The target is a response regulator receiver domain-containing protein from Flavobacteriaceae.

Target sequence: MKKLKNILLVDDDIATNFINKKIINDSHCAEHVDAVTSGKAALDYLVSKTENLDQPELIFLDINMPAMNGWEFLEEYKKLKDSQKAKIIIVMLTTSLNPDDYDKAKEIPEIDDFKNKPLNNQAIEDIMTKYFPES

Starting minibinder sequence: GREELMQAFDDLWNALFNGEGDPAEEAQRLKRELRKVAPEEAVRGIFDLFEMAKKAEPEDRPFYRAAIRRYLLRQADQ

Modelled complex:
Amino acid sequence: MKKLKNILLVDDDIATNFINKKIINDSHCAEHVDAVTSGKAALDYLVSKTENLDQPELIFLDINMPAMNGWEFLEEYKKLKDSQKAKIIIVMLTTSLNPDDYDKAKEIPEIDDFKNKPLNNQAIEDIMTKYFPES
Amino acid sequence: GREELMQAFDDLWNALFNGEGDPAEEAQRLKRELRKVAPEEAVRGIFDLFEMAKKAEPEDRPFYRAAIRRYLLRQADQ
């Protein structure tokens, strides 16, 4: 399984970020895991990177955040330079089985996949195999 | 309702980590309440978090408690 340089967690719930960070670290799939608690903070994180190689290779994005929710984050993310977005895989996280959220996600090309919260080892393995296969 | 679900959660947590009751009985009660408002995938996900909390260091357990509480409120408020 490939080892990523960094993964970004975007969730307003500090406890969820802690749990997901622990799951990712225990899987040994990333050298670094950063966490932010808002869509605005996620955008600032991405804009602060000067080169594509400094960007996270994978973002786990919560749908339901106050102020700037996951959908609103994606609208701003679309406006970033292509060089700032290249090679970033975005996985949406949801606690909801609301069909409208799944249908909406399908219409957004920036979303690569979606998974239920909480994350587990199987979900991490599935993502790494599908999007980050070893050559 | 919401209040019964959250009480069942508190009772299970106390039974697991504070020695205040029967964990098996409280787990059954929480499952009953949760199935009224949530699909089976959500029920399994919540109980996976309890299993993680049981394996966690005691100082980390408050993070699991907070995350489970938030997921339960999300289900109850749907």

All structures here are computed, and each effect comes from comparing predicted interfaces, with nothing measured.

## Trial 1: L49F

Binder residue L49, in helix 3, rests against target I19 and P118. According to the structural model, L49F decreases binding. The variant has no reliable placement on the target, possibly because a rigid phenyl ring fits this hydrophobic patch less well than leucine.

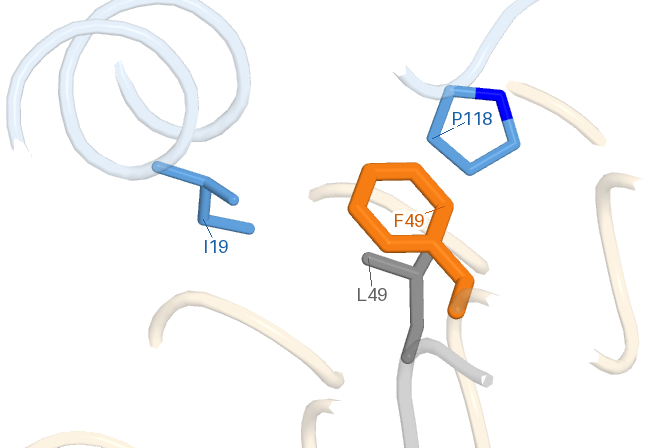
L49F beside target I19 and P118, with the old side chain gray, the new one orange and target residues blue. Here and below, any dashes link polar atoms that lie close in one sampled model; only those that persist from model to model count as bonds in the text.

## Trial 2: P39Q/E41K/L49K/Q75L

Binder loop residue P39 has no consistent contact, E41 grazes target L97 and N116, and L49 covers target I19 and P118. Binder Q75, in helix 4, hydrogen-bonds to the target's T95 backbone.

A first computed look suggests the set hurts binding. No dependable complex emerges. Lysine brings charge to a nonpolar patch and leucine cannot make the glutamine's hydrogen bond, but neither effect is isolated.

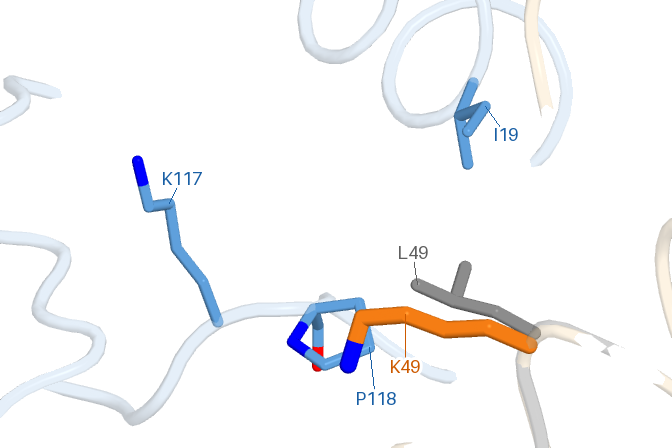
L49K near target I19, K117 and P118, overlaid on the earlier design's pose.

## Trial 3: R70M

Binder R70, in helix 4, forms salt bridges with target D12 and D13 and lies against D13. Relative to the running best, R70M is predicted to be roughly neutral for binding.

Methionine keeps the packing against D13 and gives up the salt bridges, so these ion pairs seem to add little here. The starting design stays the running best.

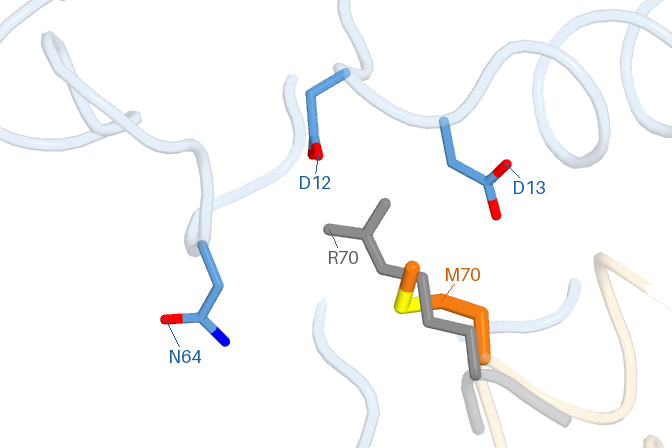
R70M with target D12, D13 and N64.

## Trial 4: L49K/F63K/Q75H

Binder L49 touches target I19 and P118, F63 in helix 4 leans on target A15 and F18, and Q75 bonds to the target's T95 backbone. The combined change is predicted to hurt binding.

The model cannot place this variant with confidence. Swapping hydrophobic contacts for lysines is a plausible cause, though Q75H may contribute.

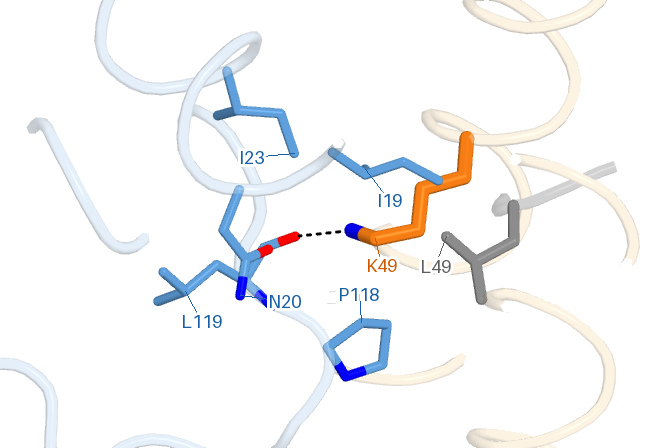
L49K among target I19, N20, I23, P118 and L119.

## Trial 5: L30F/P39G/F63L/Y71E

Binder L30, in helix 2, and P39 make no regular contact. F63 meets target A15 and F18, while Y71, in helix 4, lies along target K117 and P118.

In the structural model, these mutations decrease binding, and the bound position becomes uncertain. Glutamate might pair with target K117, but any such gain fails to offset the rest, including the loss of aromatic surface.

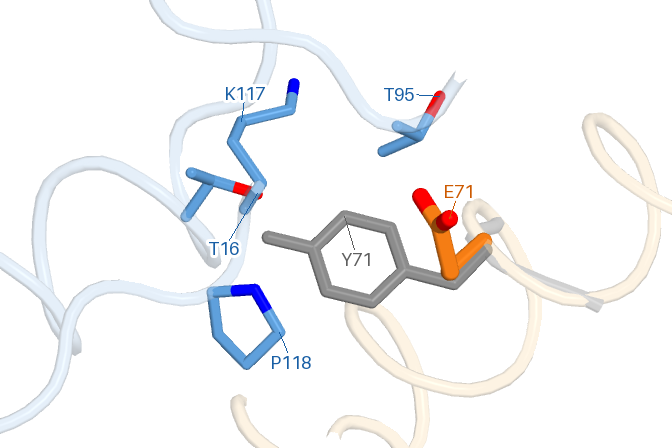
Y71E near target T16, T95, K117 and P118, overlaid on the earlier design's pose.

## Trial 6: A67I/Y71F/R74Y/Q78K

Along binder helix 4, A67 touches target A15, Y71 touches target K117 and P118, and R74 touches target T95. The binder's terminal Q78 brushes target T95 and S96.

On a quick computed pass, the set seems to hurt binding. No trustworthy arrangement is found. Isoleucine may crowd the helix where only a methyl group sat, although the other mutations cloud that reading.

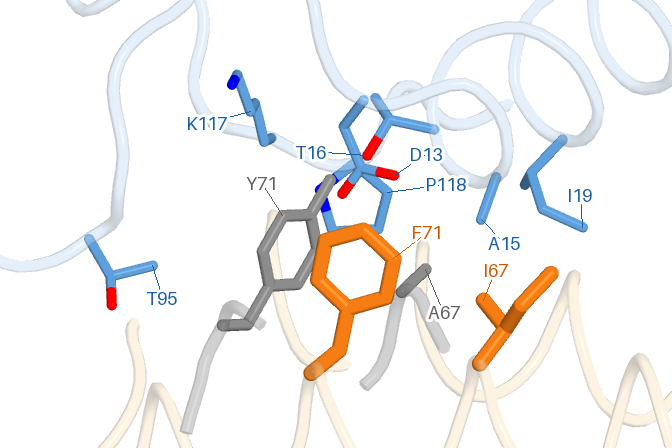
Y71F and A67I with target D13, A15, T16, I19, T95, K117 and P118.

## Trial 7: F63A/A66G/Y71K/Q78Y

Binder F63 contacts target A15 and F18, and A66 just reaches A15. Y71 rests on target K117 and P118, with Q78 skimming target T95 and S96.

Against the running best, this combination is likely detrimental to predicted binding. Its docking is unresolved. Alanine removes hydrophobic surface, glycine can loosen a helix, and lysine could repel target K117, so several causes are possible.

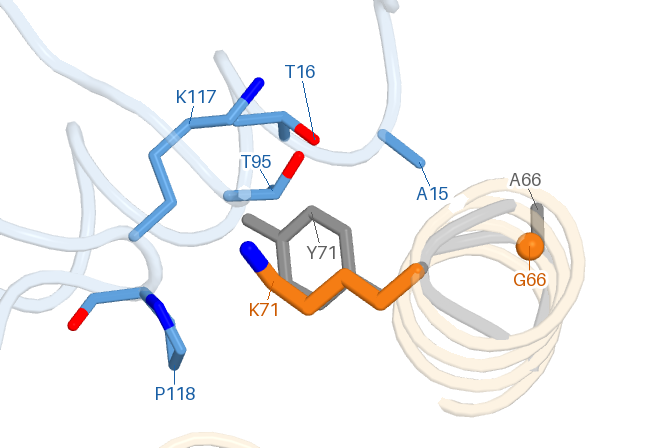
Y71K and A66G near target A15, T16, K117 and P118, overlaid on the earlier design's pose.

## Trial 8: A67L

Binder A67 sits against A15 in a target helix. The A67L change hurts predicted binding.

This mutation alone leaves the model unsure where the binder sits. Together with the isoleucine in trial 6, it suggests there is little room at position 67, and that bulk there pushes the helices apart.

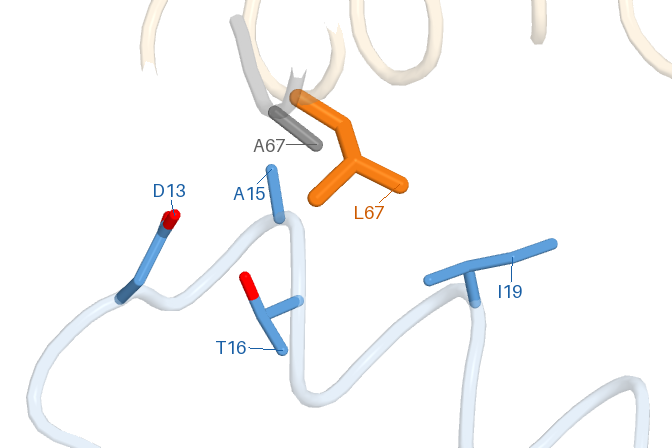
A67L facing target D13, A15, T16 and I19.

## Trial 9: P39G/L49E/M52D/Y71R

Binder P39 has no steady partner. L49 covers target I19 and P118, M52 in helix 3 meets target I23, and Y71 lines target K117 and P118.

The structural model has this set decreasing binding, with no convincing complex. Carboxylates are costly to bury against isoleucines, and arginine near target K117 may add repulsion.

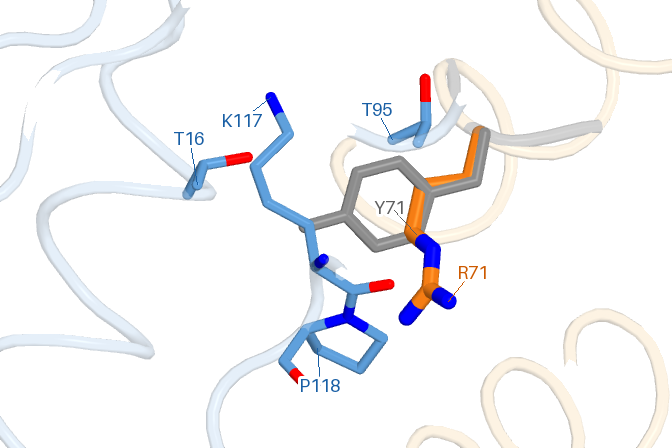
Y71R near target T16, T95, K117 and P118, overlaid on the earlier design's pose.

## Trial 10: Q78N

Binder Q78 only brushes target T95 and S96. At a first computed look, Q78N seems about neutral for binding.

The shorter amide still grazes T95, and the lost touch on S96 was probably too light to matter. The starting design remains the running best.

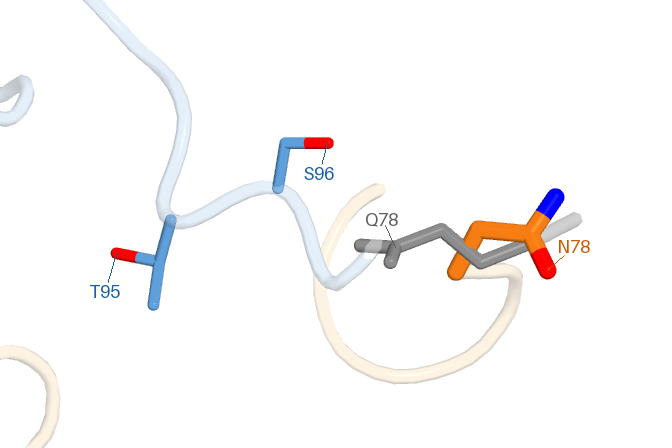
Q78N beside target T95 and S96.

## Trial 11: R74E

Binder R74, late in helix 4, rests on target T95. Relative to the running best, R74E is expected to be strongly beneficial for binding.

Glutamate keeps the T95 contact and forms a salt bridge with target K117, despite lying near the like-charged target D62. Binder R70 shifts its pairing from target D13 to D62 and hydrogen-bonds to the target's N64 backbone. The likely main gain is an opposite charge for K117. This variant becomes the running best.

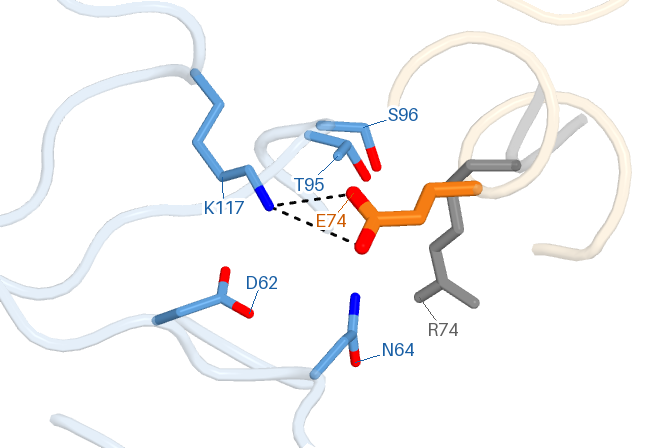
R74E with target D62, N64, T95, S96 and K117.

## Trial 12: E74M

Binder E74 pairs with target K117, touches T95 and sits near D62. The E74M change is predicted to hurt binding badly.

Methionine still touches T95, but the salt bridge is gone, and binder R70 returns to target D13, leaving D62 and N64. A neutral residue is not enough, which suggests that trial 11 gained from the carboxylate itself, beyond simply removing arginine. E74 stays.

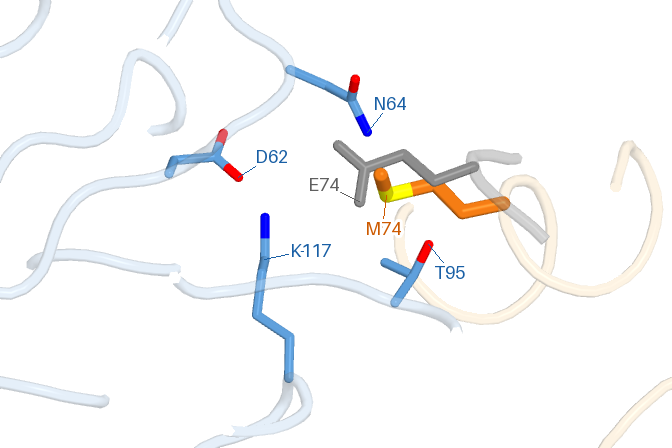
E74M with target D62, N64, T95 and K117.

## Trial 13: G45H/R70H/Y71W

Binder G45, in helix 3, grazes target P118. R70 pairs with target D12 and D62, touches D13 and bonds to the N64 backbone, with the like-charged K117 nearby. Y71 hydrogen-bonds to target T16 and also lies against K117 and P118.

According to the structural model, the set greatly decreases binding. Binder H45 only skims target N116 and N120, and H70 keeps just the D13 packing. W71 trades T16 for T95 and a bond to the target's K117 backbone, while binder F63 leaves target A15. Lost polar contacts or added bulk could be responsible.

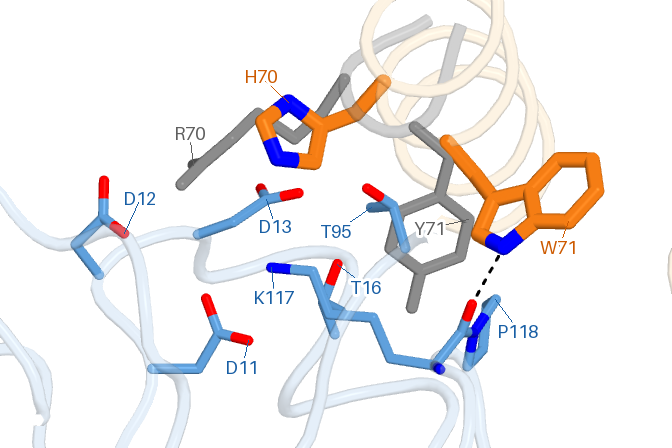
R70H and Y71W with target D12, D13, T16, T95, K117 and P118.

## Trial 14: E41S/F63M/A67G

In the running best, binder E41 touches and hydrogen-bonds to target N116. F63 contacts target A15 and F18, and A67 meets A15. A quick computed pass suggests these mutations help binding.

Binder S41 lets go of N116, M63 adds target I14, and G67 lightly touches target D13, A15, T16 and I19. Binder D60 gains a salt bridge with target K22, and Y64 settles on target F18. Binder R70 moves from target D62 and N64 back to D13, and Q75 loses its backbone bond.

Glycine may let helix 4 sit closer, consistent with the bulkier residues tried at 67, but no mutation is isolated. All three are carried forward.

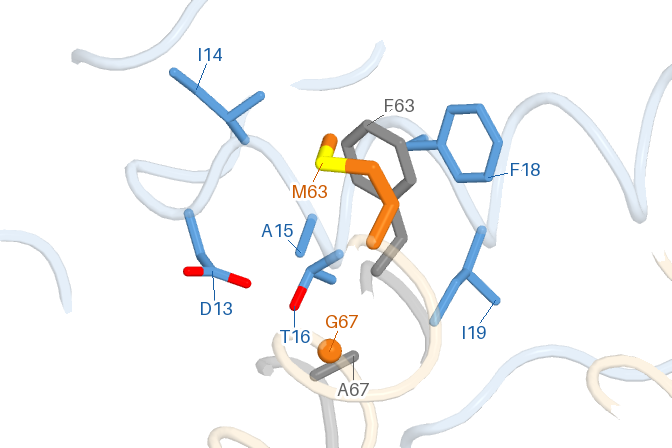
F63M and A67G against target D13, I14, A15, T16, F18 and I19.

## Trial 15: G45V/L49Y/M63F/Y64S

Binder G45 grazes target P118 and L49 rests on it. M63 covers target I14, A15 and F18, and Y64 covers target F18 and I19. Compared with the running best, this set is likely very detrimental to predicted binding.

The binder has no dependable position. Serine strips away an aromatic contact, while valine and tyrosine may crowd target P118.

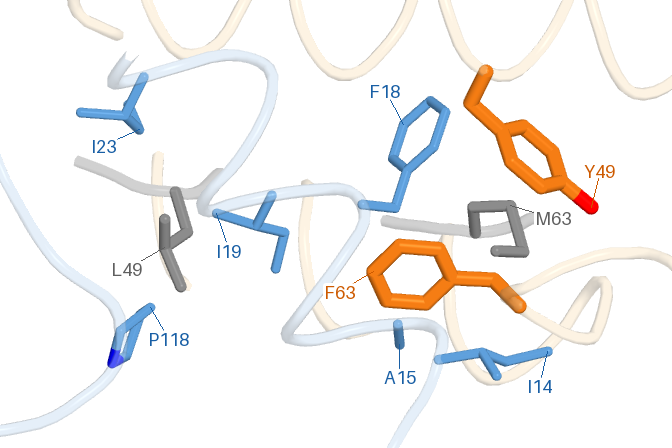
M63F and L49Y with target I14, A15, F18, I19, I23 and P118.

## Trial 16: L49F/Y64R/E74R/Q75L

Binder L49 meets target P118, Y64 meets target F18 and I19, E74 pairs with target K117, and Q75 just reaches target T95. The combined change sharply hurts predicted binding.

No reliable complex forms. The set repeats L49F and undoes R74E, each unfavorable on the earlier evidence, so the separate costs of Y64R and Q75L are unknown.

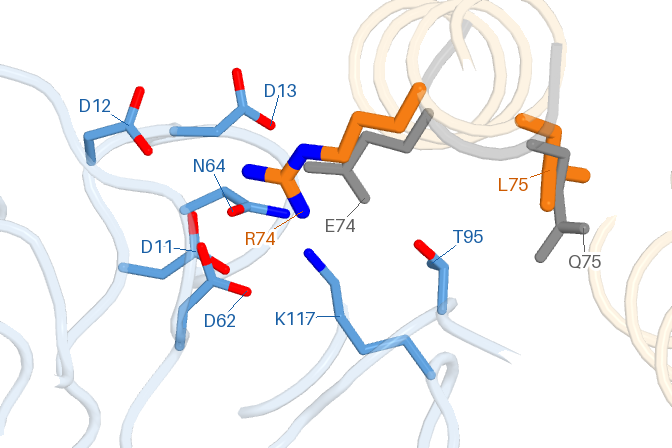
E74R and Q75L near target D62, N64, T95 and K117, overlaid on the earlier design's pose.

## Trial 17: G45M

Binder G45 makes only glancing contact with target P118. In the structural model, G45M decreases binding.

Methionine makes fuller contact with P118, so the contacts do not explain the drop. A side chain here may hinder the close approach of helix 3, which would also fit the histidine and valine variants.

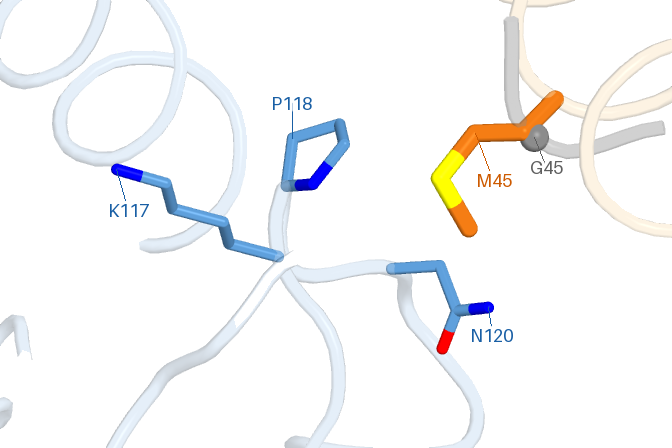
G45M beside target K117, P118 and N120.

## Trial 18: A66K/R70M/E74R

Binder A66 skims target A15, R70 pairs with target D12 and D13, and E74 pairs with target K117. On a first computed pass, the set seems to hurt binding severely.

K66 still only skims A15, M70 keeps the D13 packing without salt bridges, and binder M52 picks up target K22. R74 now faces the like charge of target K117. That reversal is the likeliest cause, since R70M alone was about neutral in the starting design.

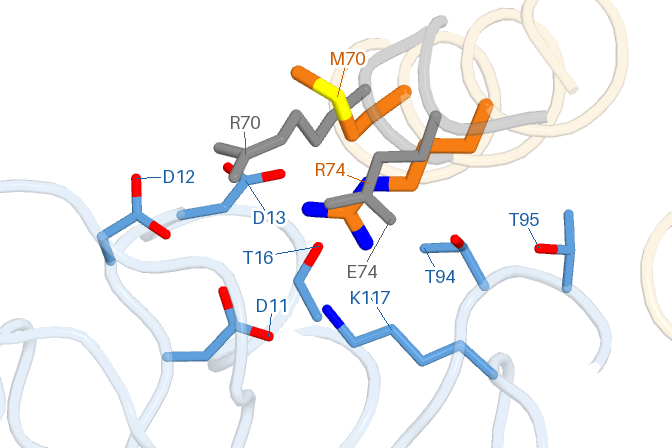
E74R and R70M with target D12, D13, T95 and K117.

## Trial 19: A42Q/L49H/M63F/Y71Q

Binder A42, in helix 3, has no regular contact. L49 touches target P118, M63 covers target I14, A15 and F18, and Y71 lies along target K117 and P118. Relative to the running best, this set is predicted to be beneficial for binding.

Binder Q42 reaches target N116, and Q42 and Q71 each hydrogen-bond to the target's K117 backbone, with Q71 keeping the tyrosine's packing partners. H49 touches target I19 and P118 and bonds to the L119 backbone. The restored F63 contacts only target F18. Binder I46 gains target P118 and M52 gains target I19 and K22, while the salt bridges from binder D60 to target K22 and binder R70 to target D13 disappear.

The new hydrogen bonds to the target loop plausibly explain the gain, though no single mutation can be credited. The set is kept.

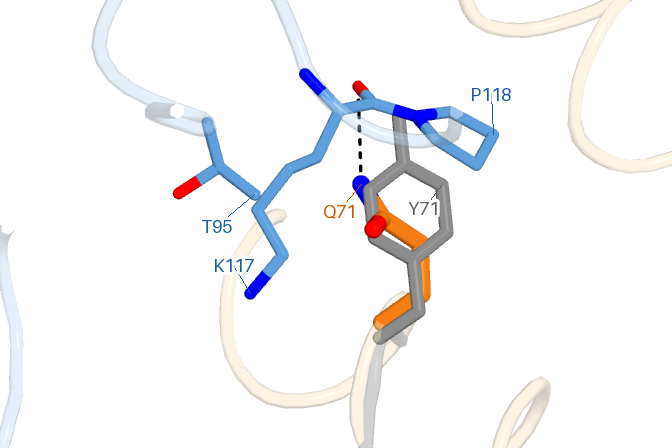
Y71Q with target T95, K117 and P118.

## The resulting design

The best design overall comes from trial 19 and carries E41S/A42Q/L49H/A67G/Y71Q/R74E relative to the start. Its modelled interface is confident, and its predicted binding is far better than the starting design's.

Final sequence: GREELMQAFDDLWNALFNGEGDPAEEAQRLKRELRKVAPESQVRGIFDHFEMAKKAEPEDRPFYRAGIRRQLLEQADQ

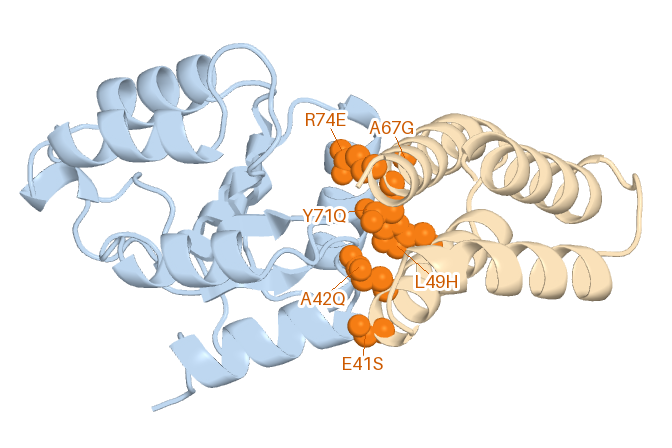
The whole final complex, with the target pale blue, the binder pale orange and side chains that differ from the start as orange spheres.

## What this target wants

The predictions most clearly favor a negative charge at binder position 74, paired with target K117. Methionine and arginine both fare much worse there.

Along the target loop from N116 to N120, they favor side chains that can both pack and hydrogen-bond. Binder Q42, H49 and Q71 bond to its backbone, though they were only tested together. Binder D48 bonds to target N120, and I46 covers target P118.

Against the target helix bearing F18, I19 and I23, the favored designs keep hydrophobic surface: M52, Y64, and phenylalanine or methionine at 63. Binder R70 pairs with target D12, but its charge looked dispensable in the starting design, and shortening Q78 made little difference.

The predictions favor glycine at binder position 45 and glycine or alanine at 67. They disfavor bulk at those sites and phenylalanine at 49. Charged residues at 49, 52, 63, 64 and 71 also appear worth avoiding, although that evidence comes only from combined mutations.